Interviewer: What chemical problem does this site pose?

Designer: A binder has to satisfy two kinds of surface at once. The target, a transglycosylase SLT domain-containing protein from Acetobacteraceae, presents hydrophobic side chains on helices beside a loop rich in charged and polar groups. Covering the former is generally favorable, while burying the latter means replacing their hydrogen bonds to water. All structures and binding changes here are computed, not measured.

Interviewer: The target sequence is: MVSWWLSPVASCDSVVLDQKNLRSVRMLQVFTTIQQWVTSNNRSKHHSNELVIALIWKESGFDDASKNSKSTATGLMQMTIPAVDDVNRSTPQGTHYSFADMLDGPKNIQCGTYYLDMIFHRSGDDMVTGLTRFGTGTGYATNILAAEKCLKRAEGLTS

The starting nanobody is: QVQLQESGGGLVEAGGSLRLSCLGSGLTSSLKVMGWFRQAPGKEREFVASIGLLDGITNYADSVKGRFTISRDNAKNTVYLQMSSLKPEDTAVYYCAGKISLEPLVWGQGTQVTVSS

Predicted starting complex, target first:
Amino acid sequence: MVSWWLSPVASCDSVVLDQKNLRSVRMLQVFTTIQQWVTSNNRSKHHSNELVIALIWKESGFDDASKNSKSTATGLMQMTIPAVDDVNRSTPQGTHYSFADMLDGPKNIQCGTYYLDMIFHRSGDDMVTGLTRFGTGTGYATNILAAEKCLKRAEGLTS
Amino acid sequence: QVQLQESGGGLVEAGGSLRLSCLGSGLTSSLKVMGWFRQAPGKEREFVASIGLLDGITNYADSVKGRFTISRDNAKNTVYLQMSSLKPEDTAVYYCAGKISLEPLVWGQGTQVTVSS
Repeated sequence: MVSWWLSPVASCDSVVLDQKNLRSVRMLQVFTTIQQWVTSNNRSKHHSNELVIALIWKESGFDDASKNSKSTATGLMQMTIPAVDDVNRSTPQGTHYSFADMLDGPKNIQCGTYYLDMIFHRSGDDMVTGLTRFGTGTGYATNILAAEKCLKRAEGLTS
Repeated sequence: QVQLQESGGGLVEAGGSLRLSCLGSGLTSSLKVMGWFRQAPGKEREFVASIGLLDGITNYADSVKGRFTISRDNAKNTVYLQMSSLKPEDTAVYYCAGKISLEPLVWGQGTQVTVSS
């Protein structure tokens, strides 16, 4: 019998999104896929993989088909058409994303982490200011940074 | 696996209307989102519209808002794009796309829409 609720990673759900299902076997399998995708596709020079995972949890709950009812925000990092356009204008040659790519988990992460890094730089290299400009809602940056810390601790316990 | 098949493309005069259909077959219960993209010659494929198959949430590109309507018939595994007030700049190959959780997008083969002036 395997008890996935004893996983150090599952204990982070109250810190990340206050979601009750991180401890399910299904959600741990989803988390593993997201973790693998972030490891391969994080294009930010300033944001850890754990921070990106926490941000994805907050933005979409790891749902790579997530859509917003009030904007074009789409996929894991809730990328909008204007955000994708900004990345395409601001990144060097050969880096180009279509909006369709935002429903592809790996490409959503690539595009989204480019955007995240751009906003960080435009925010005077300040992590809290950059995160606050990326997302919305009270405590957005604080919750993501707390979740990052929790995920890093959990990885030390499982590695 | 899921397969998508577009139909309803053709030649239409400016100001006219056309309805595209996208039929899903195979493991269609796994589809969460369907949408339409288009590609004109020499241009990149661009988003047109999407619809969530469970929640019904729709999104539109600004260039088609008020003229195009996406809808679904889950019983028939079909998504429609009703195009009205068509303009020559709407001329493109229209692609249906479908999203399954944690999988790459599924694409149809495309259907040509040509709007004459």

With each chain numbered sequentially, not by an antibody scheme, where do they meet?

Designer: In the binder's CDR3, Lys99 pairs with target Asp64, and Leu102 rests against target Val30, Thr33 and Trp37. CDR1 and CDR2 follow the target loop from Ala65 to Ser71, while the framework covers target His96, Phe99 and Ala100. From here on, residues are the binder's unless I assign them to the target.

Interviewer: Is the variant with G52V, S101R and L102I a tighter or looser binder than the start?

Designer: Far looser, by prediction. Originally Gly52 has no stable contact, Ser101 only grazes the target, and Leu102 occupies the hydrophobic patch. The variant cannot be placed reliably, so no single mutation can be blamed.

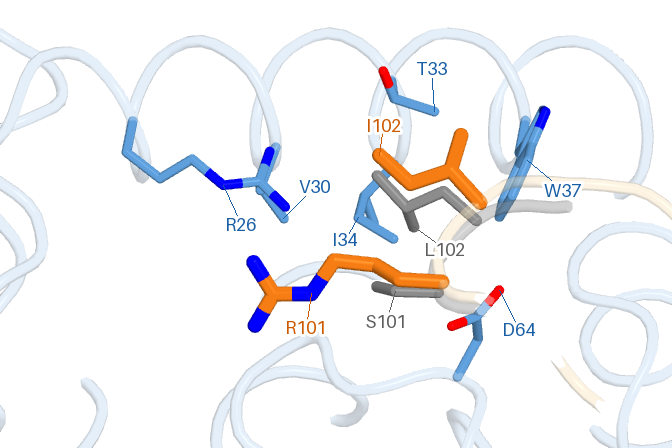
L102I and S101R are overlaid on the earlier pose near target Arg26, Val30, Trp37 and Asp64, with old side chains gray, new ones orange and target residues blue. These views use one predicted model apiece and draw its polar contacts as dashes; some don't hold up in repeat predictions, and the text doesn't count them.

Interviewer: Does combining S101Y, L102T and L105I make it bind less well?

Designer: Yes, far less well in the model, with no dependable pose. Leu105 normally lies against target Ala100 and Leu103. Replacing both leucines with beta-branched residues may spoil their fit, though the new tyrosine could also matter.

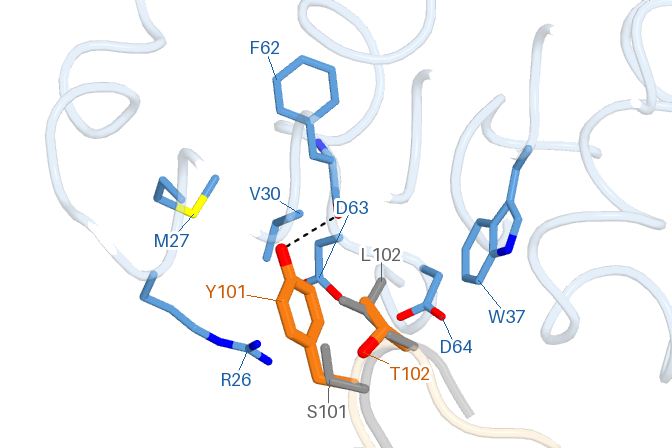
L102T and S101Y are shown with target Arg26, Val30, Trp37 and Asp64.

Interviewer: Is E103G likely to reinforce the interaction?

Designer: No, it is predicted to undermine it severely. Glu103 only brushes target Asp64 and Leu103, so contacts don't explain why the variant lacks a clear pose. Glycine might leave CDR3 too flexible.

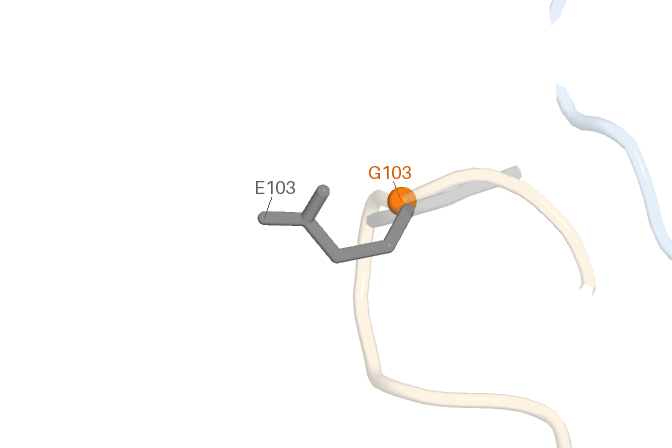
E103G is shown with no target residue near enough to draw.

Interviewer: Does K99L do anything to binding at all?

Designer: Yes, it greatly weakens predicted binding and leaves the pose uncertain. Lys99 lies along target Asp64, Ala65 and Leu103, forming a salt bridge to the aspartate and a hydrogen bond to the leucine's backbone. A leucine side chain can make neither bond, which probably explains the loss.

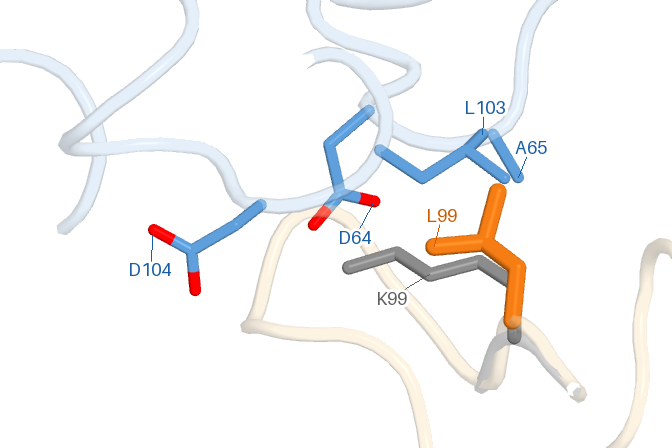
K99L is overlaid on the earlier pose beside target Asp64, Ala65 and Leu103.

Interviewer: Is S101R with L102F tighter or looser?

Designer: Tighter in the prediction, so it replaces the start as the incumbent, the design that further mutations build on. Where serine hardly reached the target, Arg101 forms a salt bridge with target Asp63. Phe102 sits against target Val30, Trp37 and Asp64, keeping leucine's backbone hydrogen bond to that aspartate. Charge pairing, aromatic packing or both may help.

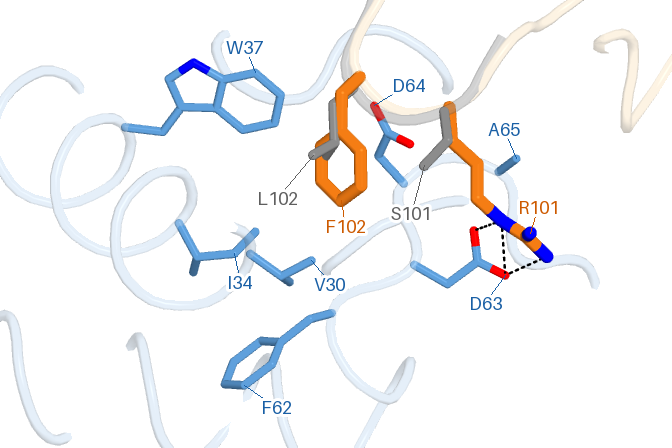
L102F and S101R are shown with target Val30, Trp37, Asp63 and Asp64.

Interviewer: Does the variant with I57P and F102D bind less well than this incumbent?

Designer: Yes, computed binding is much poorer, and no convincing complex emerges. Aspartate would put charge into Phe102's hydrophobic patch, near target Asp64. Proline might also distort CDR2 where Ile57 touches target Ser69.

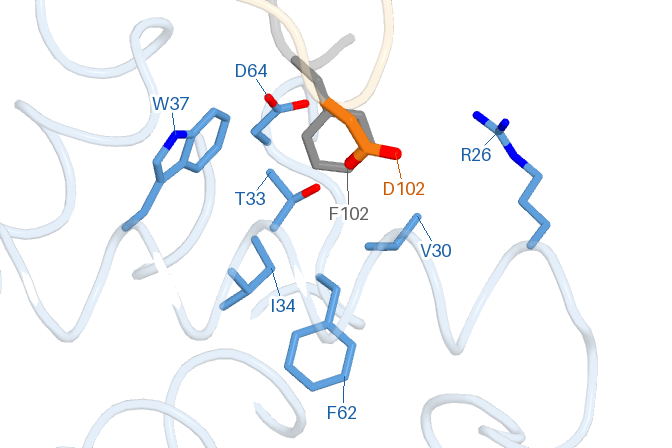
F102D is shown with target Val30, Trp37, Phe62 and Asp64.

Interviewer: Are S50D, R101K and P104V likely to reinforce the interaction?

Designer: No, they are expected to undermine it badly. In the incumbent, Ser50 hydrogen-bonds to target Lys67 and Arg101 pairs with target Asp63. Pro104 has no lasting contact but may shape CDR3. The new charges look complementary on paper, yet the variant has no trustworthy pose, and the cause stays open.

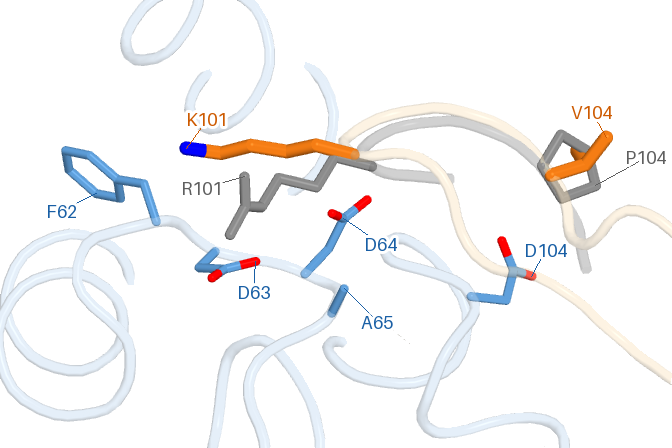
R101K and P104V are shown with target Asp63, Asp64 and Asp104.

Interviewer: Do V33E, F102H and L105Y affect binding?

Designer: Yes, modelled binding falls sharply, with no settled pose. Val33 normally touches target Ala65 and Lys67, while Phe102 and Leu105 cover hydrophobic surfaces. All three become more polar, which may make them costlier to bury.

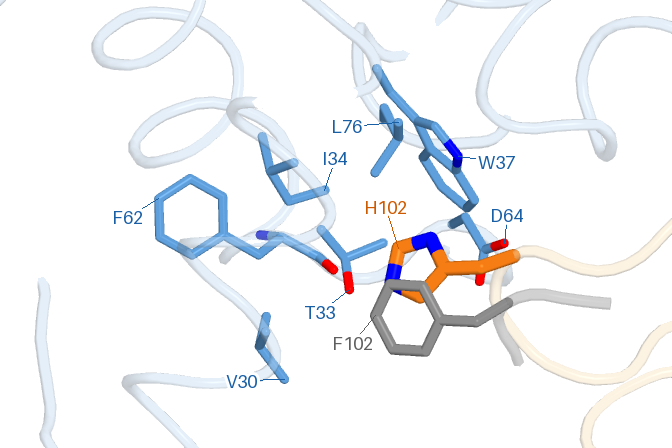
F102H is overlaid on the earlier pose near target Val30, Thr33, Trp37 and Asp64.

Interviewer: Is I57R with R101N tighter or looser than the incumbent?

Designer: Predicted to be looser. Arg57 touches target Ser69 as isoleucine did. Asn101 hydrogen-bonds to target Asp63 and Asp64 but gives up the salt bridge, and Val33 loses target Ala65. The missing charge pair is a plausible cause, though it isn't isolated.

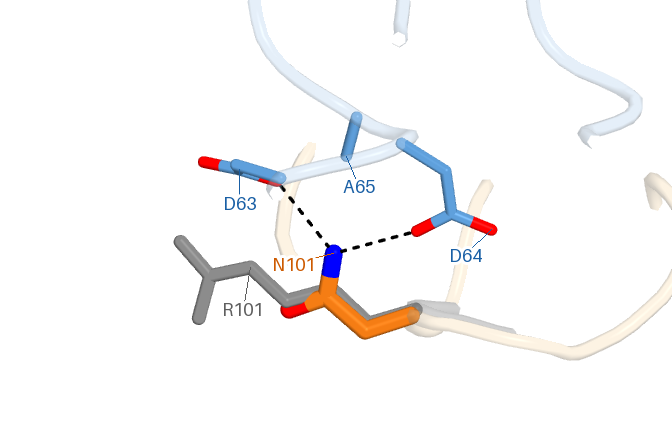
R101N is shown with target Asp63, Asp64 and Ala65.

Interviewer: Does the N59Y variant bind less well?

Designer: Yes, far less well by prediction. Asn59 hydrogen-bonds to target Lys67 and to the backbone of target Asn68 and Ser71. Tyrosine yields no reliable pose, perhaps because its ring cannot reproduce those close polar contacts.

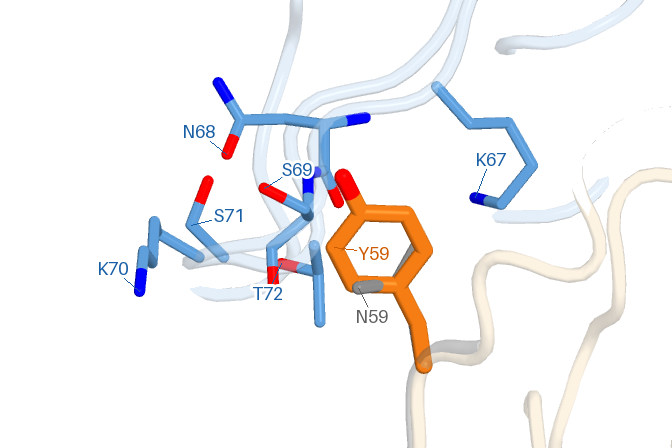
N59Y is overlaid on the earlier pose beside target Lys67, Asn68 and Ser71.

Interviewer: Is L105M likely to reinforce binding?

Designer: No, it is predicted to weaken it. Leu105 touches both target Ala100 and Leu103, whereas methionine keeps only the latter. Both side chains are hydrophobic, so leucine's shape probably fits better.

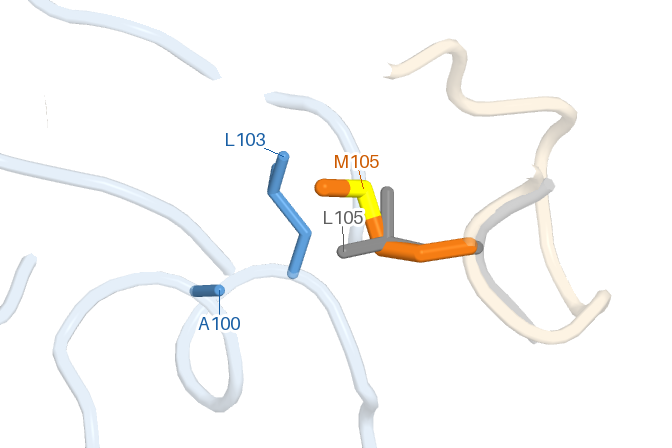
L105M is shown with target Ala100 and Leu103.

Interviewer: Does K99R with L105A change anything?

Designer: Yes, computed binding becomes far weaker and the pose doubtful. Arginine keeps the charge but may not match Lys99's geometry at target Asp64, while alanine removes most of the side chain covering target Ala100 and Leu103. Either could be responsible.

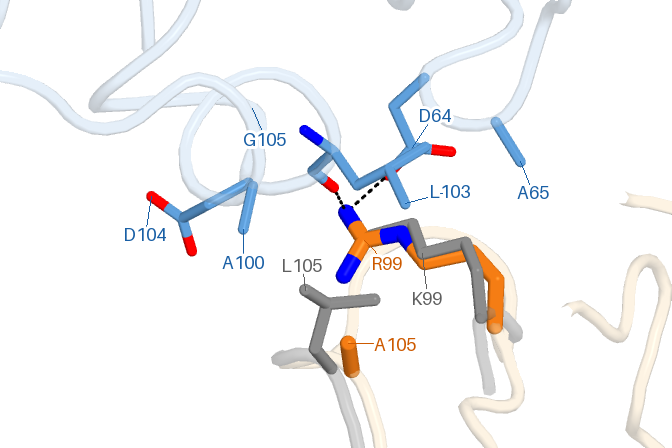
K99R and L105A are shown with target Asp64, Ala65, Ala100 and Leu103.

Interviewer: Is the I57S variant tighter or looser?

Designer: Tighter in the model, and it becomes the incumbent. Ser57 keeps isoleucine's contact with target Ser69 and hydrogen-bonds to target Lys67 through both side chain and backbone. Its neighbors adjust: Asn59 gains contact with target Thr72 but loses its bond to target Asn68, Ser50 releases target Lys67, and Val33 loses target Ala65. A small polar residue seems to suit this loop.

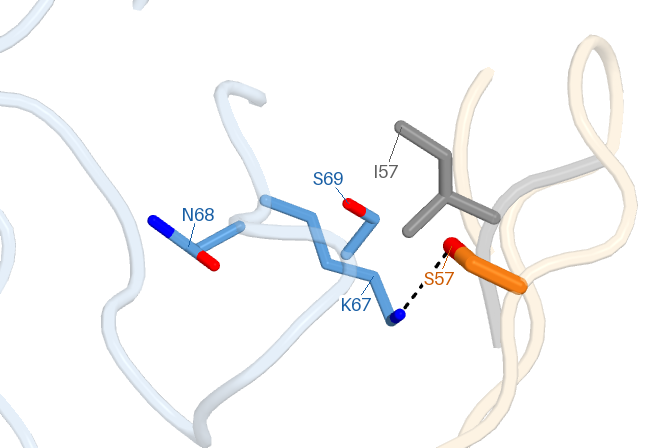
I57S is shown with target Lys67, Asn68 and Ser69.

Interviewer: Does adding S30R, G52R and L54R make it bind less well?

Designer: No, it is predicted to bind better, and all three carry forward. Gly52 scarcely met target Lys67, whereas Arg52 hydrogen-bonds to that residue's backbone and lies against both it and target Ser69. Ser50 regains its bond to target Lys67 as Ser57 loses both of its own. Positions 30 and 54 have no stable contact before or after, so the contacts point to Arg52, although its effect is not separated from theirs.

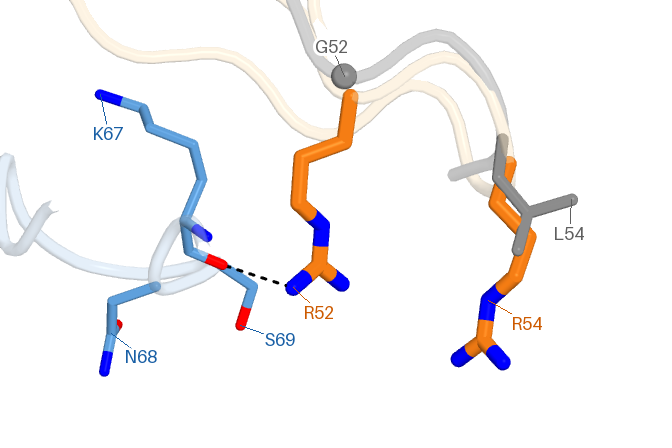
G52R and L54R are shown with target Lys67, Asn68 and Ser69.

Interviewer: Is S57N likely to reinforce the interaction?

Designer: No, it is expected to undermine it. Asn57 keeps serine's contact with target Ser69 and adds hydrogen bonds to that residue's backbone and to target Lys67. However, Arg52 loses its packing against both. The larger side chain may be gaining bonds at its neighbor's expense.

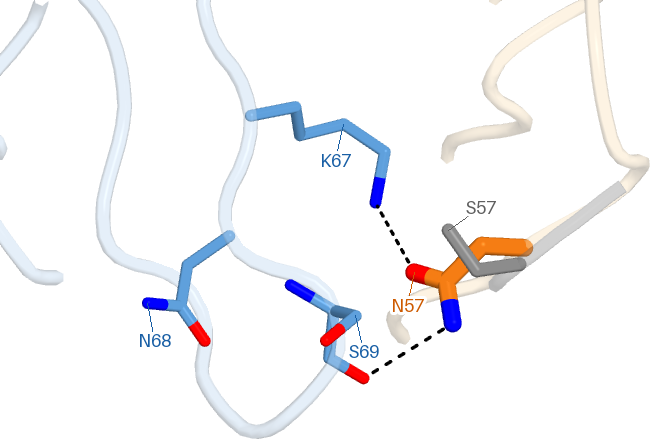
S57N is shown with target Lys67, Asn68 and Ser69.

Interviewer: Do N59L and K99R do anything to binding?

Designer: Yes, they weaken it greatly in the prediction, leaving no credible pose. Leucine cannot supply Asn59's hydrogen bond to the backbone of target Ser71, and arginine may disturb Lys99's bonds to target Asp64 and Leu103. Their shares are unknown.

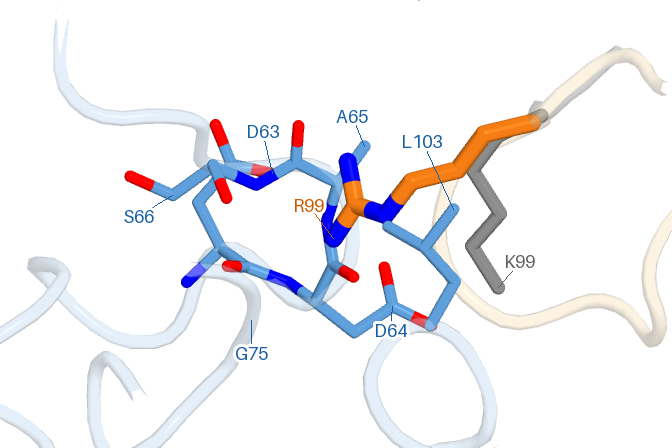
K99R is overlaid on the earlier pose near target Asp64, Ala65 and Leu103.

Interviewer: Is S50D with L105F tighter or looser?

Designer: Far looser as modelled, so the incumbent stands. Aspartate may upset the polar arrangement where Ser50 bonds to target Lys67, or phenylalanine may be too bulky where Leu105 meets target Leu103. Without a dependable pose, both remain conjecture.

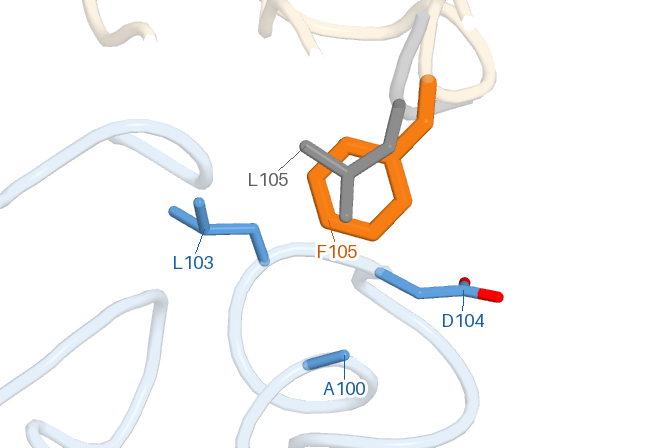
L105F is shown with target Ala100, Leu103 and Asp104.

Interviewer: Which design is best overall?

Designer: The one carrying S30R, G52R, L54R, I57S, S101R and L102F. It is predicted to bind far better than the start, and its interface is modelled with confidence.

Its sequence is: QVQLQESGGGLVEAGGSLRLSCLGSGLTSRLKVMGWFRQAPGKEREFVASIRLRDGSTNYADSVKGRFTISRDNAKNTVYLQMSSLKPEDTAVYYCAGKIRFEPLVWGQGTQVTVSS

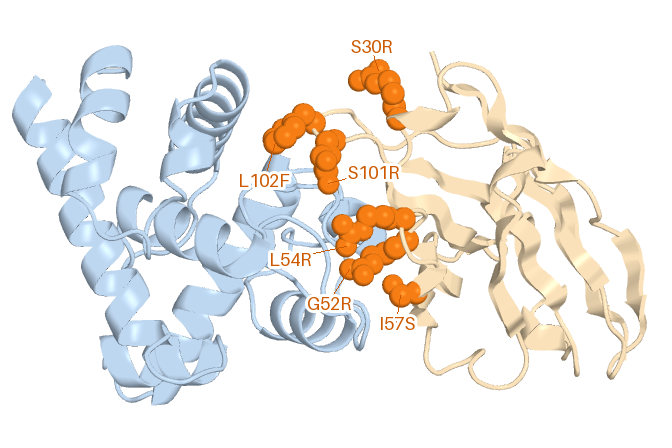
The final complex shows the target in pale blue and the binder in pale orange, with side chains that differ from the start as orange spheres.

Interviewer: What does this target want from a binder?

Designer: In CDR3, the predictions favor positive charges facing the target's paired aspartates: Lys99 for target Asp64, and Arg101 for target Asp63. They also favor a large hydrophobic residue at 102, such as phenylalanine, against target Val30 and Trp37, and leucine at 105 against target Leu103. Single mutations support Lys99 and Leu105, while the evidence at 101 and 102 comes from combinations.

Along the target's polar loop, they favor compact hydrogen-bonding residues, Ser50, Ser57 and Asn59, with room for Arg52 to reach target Lys67 and Ser69. Framework residues Phe37, Glu44, Phe47 and Trp107 also contact the target, though no variant probes them.

The predictions argue against leucine at 99, glycine at 103, methionine at 105, tyrosine at 59, and asparagine at 57 alongside Arg52. Less certainly, because other mutations accompany them, they disfavor polar or beta-branched residues at 102, aspartate at 50 and arginine at 99.